The starting design is a minibinder of 75 residues, folded into two helices and set against an archaeal protein containing a type IV pilin N-terminal domain.

The target: MEGQEHENMTEGLADIVGEIFSIREANIAASIALAVILISGGSNLYNWTQEEYDVAKEAATDDQWLIEFNVSVSTAIHEETWQDEEKKVVEFYMDDFELPDGYLVGEIKVIVKPDADSNGTTLDPIAQCDSIAANILNDGGLTAQWDSEENVLSGQDSSCEWIILKLQTYPGYDGEDFNSSAANEFQALLPWSETGWGEGMLSVEVELDVNTVEEFGPITQDDDEDITIEVEVSGFIASATLIK

The starting binder: DEREERRERRREDRKAMHRLMRLMSEVQEQIDIALVLLERAGDNPSISITLIGLIVFLETILYQLKRYYEKVRAR

Predicted starting complex, target first:
């Protein structure tokens, strides 16, 4: 029996209310405060407050907050053999990456590593490196900043170096500290608490073209190559510190 | 299965944390406004006492919201 009940309504508010009124001491404090309001209040007090509220709201000023990000990285590694001219898509389910409690997905980094010792012997004394092309595909429904200028969604290398791709996931996230104007700590943090980013499946496409040296020797073979795909999911949690 | 239930629970917890952050932001804003109102009340004791009551009430609510937020974050 799959007993998970789905709630697609705003019933979460009722749970919040129930939890905040679950402590007897807090309920007593809230009741006393409410009683003070009722005893001291009246229609003339209500009227005065309504007249002054808009002035007070405009007089309340923003503070400056230093926003800092604590970062945790979750890594998945996929190693597989590509054949010459083979183009494959490797799928990474974002739900399989574990981040500490409360962390949100900020960005995804994909590192495609050739394996210098995975193929047989090349007879060229100058190390010829296979041509590897890598792409992050937007075909898995992954919720991210696909139009961001900070993205590196494709790369190609024939120099046995790593190909580093990057997908910005959380809007505006770059991991660096900055100052924000907000009325309070929670208002400063609210833009960094949005859910839904980094959900879905990441598709990484890798294509191999093996450099083949023709020669007169007894062995000339097309080589395959073991390619390692490392996916680093950077999660963050924001903190806000009042700047005096 | 248990893995799928755990993932869904984490998603719901993150949604709850976002809603709690929004609520805490709104409550804190009202506290700040009430503090300005208290300054503007001057020497009027009836208005000042009522505003102090409101501020204590809102601070109590904010305390409980913070406590619940940490409870959700930790599970």

The binder's first helix runs from the target's D95 and D96, past F186, to Y53 and W48. Its second helix returns along the target's L45, I37 and E19. All the structures and outcomes here are model predictions, untested by experiment. At each step we mutate the binder and compare it with the reference, the best design so far.

We begin with H18→F and R73→K. H18 hydrogen-bonds to the side chain and backbone of the target's S193, while R73 rests against the target's G102. The variant is predicted to bind much more weakly. F18 lies against the target's L190, S193 and E194, and K73 only grazes its D101. Phenylalanine cannot make histidine's hydrogen bonds, a plausible cause, although both mutations may contribute.

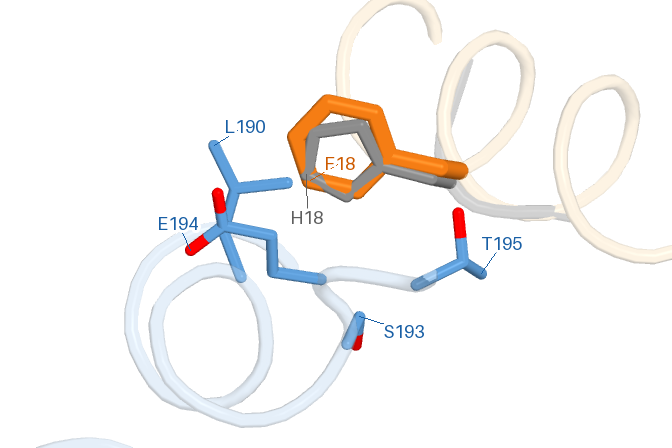
H18→F beside L190, S193, E194 and T195, with the old side chain gray, the new one orange and the target's residues blue. Dashes in these pictures mark polar contacts in a single prediction; the text follows the consensus of the predictions, so the two can differ.

Next come R22→Y, D32→E and V36→E. R22 brushes the target's L190, D32 skims its A183 and N184, and V36 sits on its A56. This combination underperforms badly in silico. Y22 settles on the target's L190 and E36 on its A56 and A59, but the binder's R40 loses a salt bridge to the target's E52. A carboxylate may be a poor match for that alanine surface.

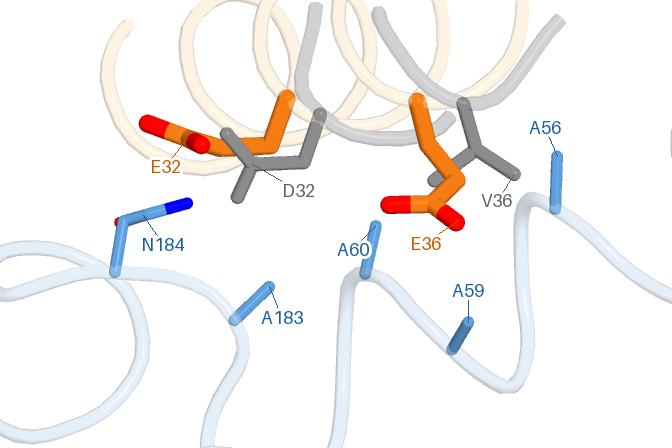
V36→E and D32→E near the target's A56, A59, A60, A183 and N184.

Now take E5→M, L51→I and R73→M. E5 has no lasting partner, L51 meets the target's W48, and R73 its G102. Predicted binding is essentially unchanged. M5 stays free, I51 keeps the tryptophan contact, and M73 lies along the target's D101 and G102, suggesting that position 73 needs no charge.

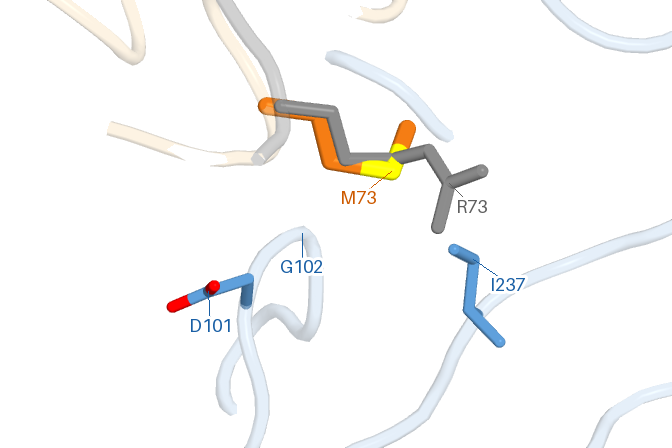
R73→M with the target's D101, G102 and I237.

The following step combines K15→L, L37→M and K71→H. K15 grazes the target's T195, L37 nestles among its W48, E52, Y53 and A56, and K71 forms a salt bridge with its E19. The design is predicted to bind more tightly, and with all three mutations it becomes the reference. L15 remains peripheral, H71 gives up the salt bridge, and M37 lies against the target's W48 and Y53. Flexible methionine may suit these aromatic rings, but the contacts do not clearly explain the gain.

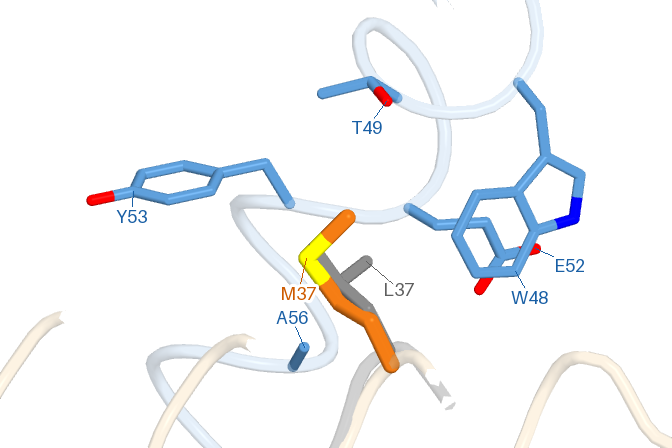
L37→M among the target's W48, T49, E52, Y53 and A56.

On this background we try S25→A, F57→E and Q64→N. S25 touches the target's F186 and Q187 and hydrogen-bonds through its backbone to the target's N184; the other two have no steady partners in this reference. The result is level in silico. The binder shifts, yet A25 preserves those interactions, so the serine hydroxyl looks dispensable. E57 and N64 remain unengaged.

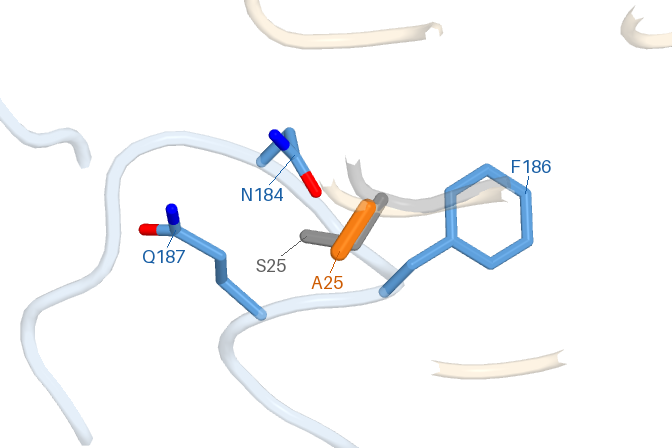
S25→A by the target's N184, F186 and Q187.

Consider R9→P with V36→L. R9 makes no sustained contact, and V36 covers the target's A56. Binding is predicted to be far weaker. P9 also finds no partner, and L36 meets the target's A60 instead. Proline could disrupt the first helix, or leucine could be too long for the site; this step cannot separate the two.

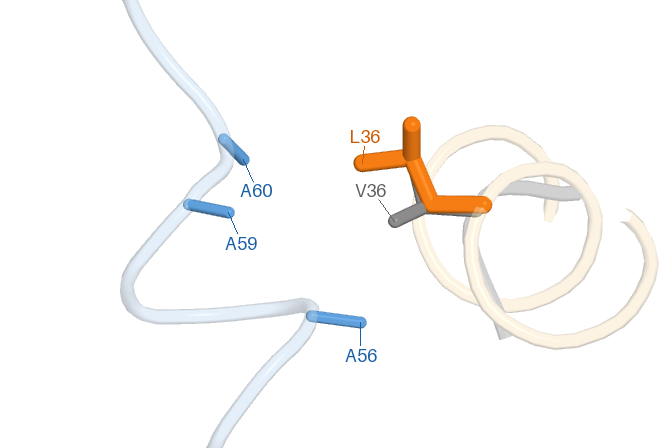
V36→L opposite the target's A56, A59 and A60.

We turn to M24→V and S46→L. M24 leans on the target's F186, and S46 now just skims its N44. The pair underperforms by a wide margin in silico. V24 still reaches the ring, but L46 is unengaged, the binder moves, and its Q28 and K66 leave F186 as its Y69 arrives. The short, branched valine may unsettle the cluster around that phenylalanine.

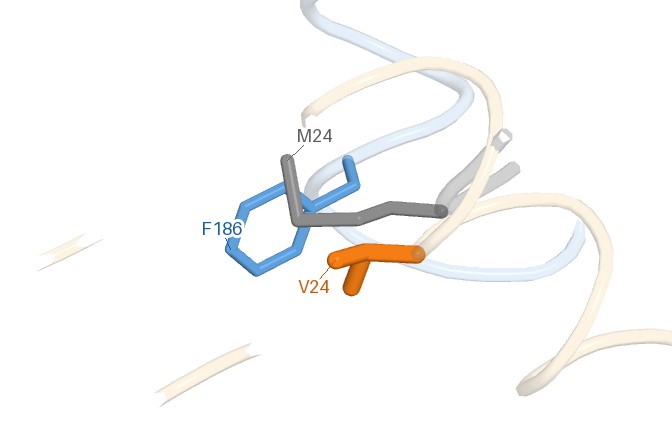
M24→V against the target's F186.

Then come H18→V and I47→D. H18 holds its hydrogen bonds to the target's S193, and I47 lies against the target's W48. The variant is predicted to bind much more weakly. V18 retains only glancing contacts, while D47 hydrogen-bonds to the tryptophan but brings charge into a greasy patch. Both replacements of H18 lose the bonds to S193 and accompany large drops, which implicates the histidine, though neither is made alone.

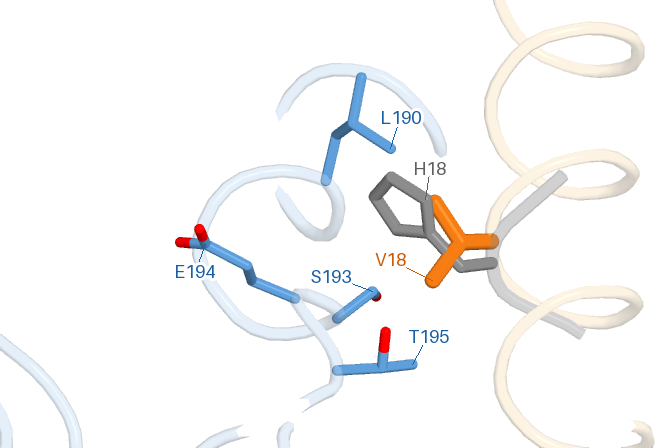
H18→V facing the target's L190, S193, E194 and T195.

Here we pair R14→L with R73→M. In the reference, R14 contacts the target's T195 and R73 its G102. This design outperforms in silico, and both mutations carry forward into the new reference. L14 fits against the target's G102, L104 and T195, M73 makes only light contact, and the binder's R10 gains a hydrogen bond to the backbone of the target's Y103. Since R73→M appeared earlier in a neutral combination, nonpolar packing by L14 is the likelier explanation, though it is not isolated.

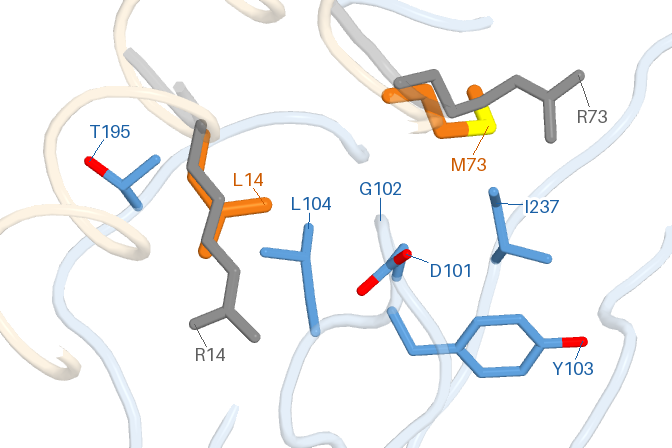
R14→L and R73→M around the target's D101, G102, Y103, L104, T195 and I237.

Next are R11→I, L20→M and I61→Q. R11 now forms a salt bridge with the target's E199, L20 touches its I16, and I61 brushes its I20. Predicted binding is far weaker. I11 stays beside the glutamate without a charge to offer, and M20 and Q61 lose hold of the target. Either the missing ion pair or the poorer nonpolar contact could be responsible.

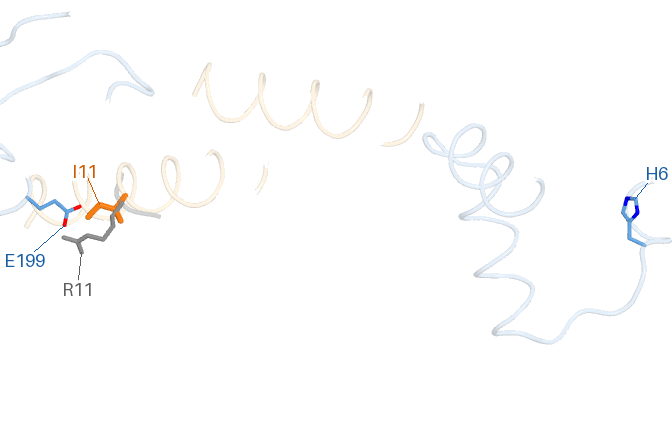
R11→I near the target's H6 and E199.

Now we make E12→R, Q28→Y and Q64→W. E12 has no steady partner, Q28 lies against the target's N184 and F186, and Q64 here reaches its I20. The design underperforms in silico. R12 stays free, Y28 keeps the glutamine's neighbors, W64 only grazes the target's N27, and the binder's L62 slips off the target's F186. The larger rings may be hard to accommodate.

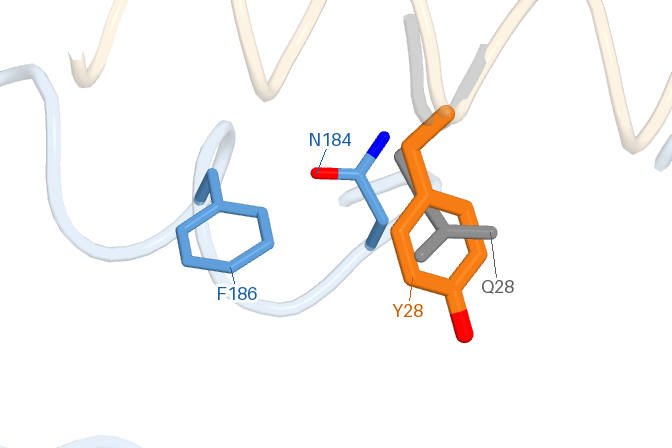
Q28→Y alongside the target's N184 and F186.

Take R7→F and Q30→R. R7 makes a salt bridge to the target's D95, and Q30 a hydrogen bond to its Y53. The variant performs comparably in silico. Both bonds disappear, but F7 lies across the target's D95 and E199, and the binder's R6 gains a salt bridge to the target's E98, perhaps in compensation.

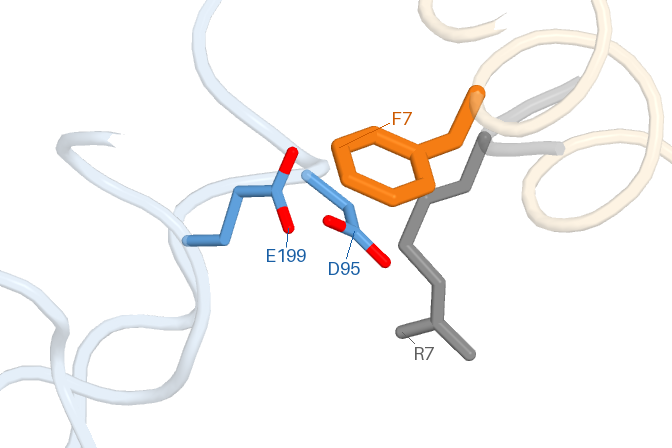
R7→F next to the target's D95 and E199.

We move to T50→F and A74→H. T50 sits against the target's I37 and L45, and A74 skims its D101. Predicted binding hardly moves. F50 and H74 keep the same partners, so the nonpolar patch seems to accept a ring without rewarding it.

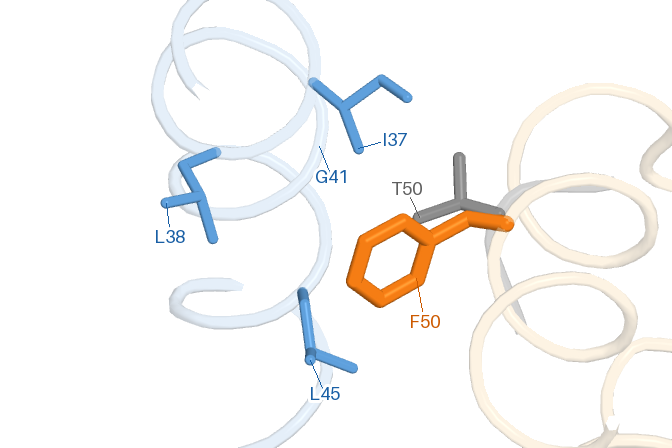
T50→F with the target's I37, L38, G41 and L45.

Another step brings L23→D and Y68→E. L23 has no lasting target contact, while Y68 rests on the target's I16 and E19. The outcome is about even in silico. Neither acid engages the target, which suggests that the tyrosine's contacts contribute little.

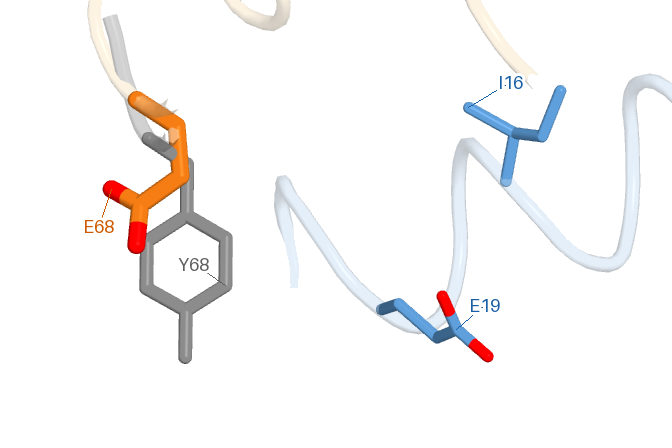
Y68→E by the target's I16 and E19.

Then we try D13→N, E29→Q and Q64→N. D13 is unengaged, E29 brushes the target's K57 and N184, and Q64 meets its I20. The variant is predicted to bind about as tightly as the reference. N13 and Q29 behave like their predecessors, and N64 switches to the target's I23. These conservative changes probably disturb little.

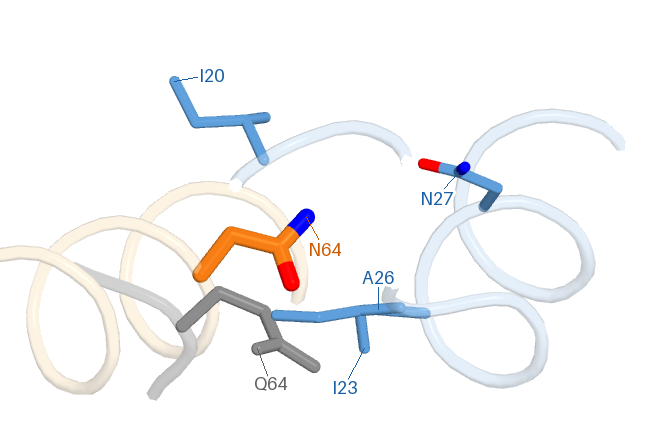
Q64→N near the target's I20, I23, A26 and N27.

Consider L23→M with I33→L. L23 still has no steady partner, and I33 lies against the target's Y53 and K57. Predicted binding stays much the same. M23 remains free, while L33 keeps Y53 and picks up the target's A56 as the binder's M37 lets it go, apparently an even exchange.

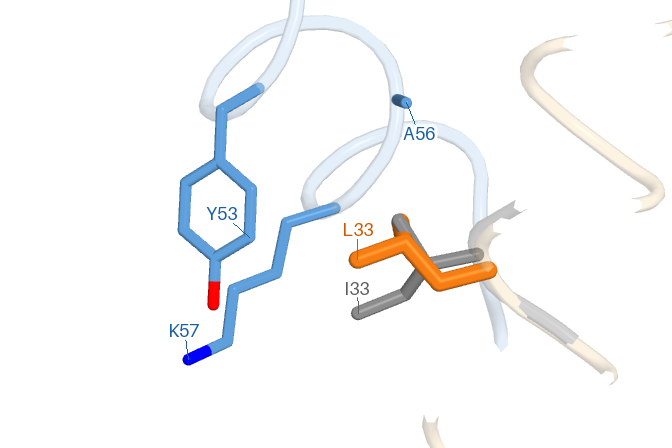
I33→L beside the target's Y53, A56 and K57.

The best design overall therefore carries R14→L, K15→L, L37→M, K71→H and R73→M. It is predicted to bind more tightly than the start, with a confidently modelled interface.

Its sequence: DEREERRERRREDLLAMHRLMRLMSEVQEQIDIALVMLERAGDNPSISITLIGLIVFLETILYQLKRYYEHVMAR

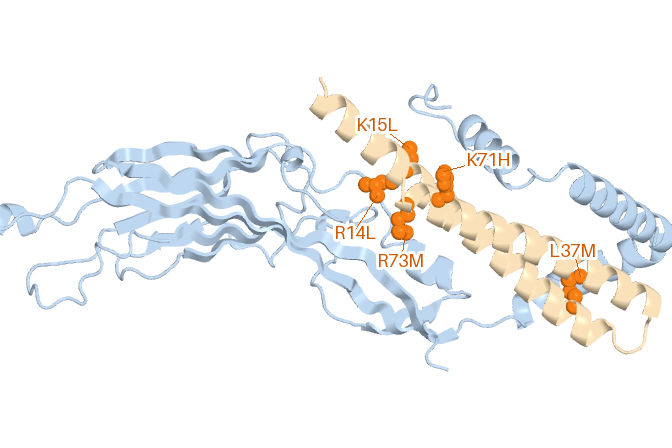
The whole final complex, with the target pale blue, the binder pale orange and the side chains that differ from the start as orange spheres.

So what does this target want? Bearing in mind that mutations always came in groups, the predictions favor a first helix with nonpolar side chains at several anchors: L14 against the target's G102 and L104, M21 and M24 around its F186, a compact V36 on its A56, and M37 between its W48 and Y53. The second helix adds aliphatic residues at 47 and 51 against that same tryptophan. Among polar contacts, the predictions favor keeping the binder's H18 bonded to the target's S193, and probably its R11 paired with the target's E199. The salt bridges from binder positions 7 and 71 appear expendable, and positions 23, 50 and 68 look tolerant.

The predictions argue against replacing H18 with a nonpolar residue, placing acids at 36 or 47, lengthening 36, shortening 24, adding bulky rings at 28 and 64 together, or putting proline inside the first helix.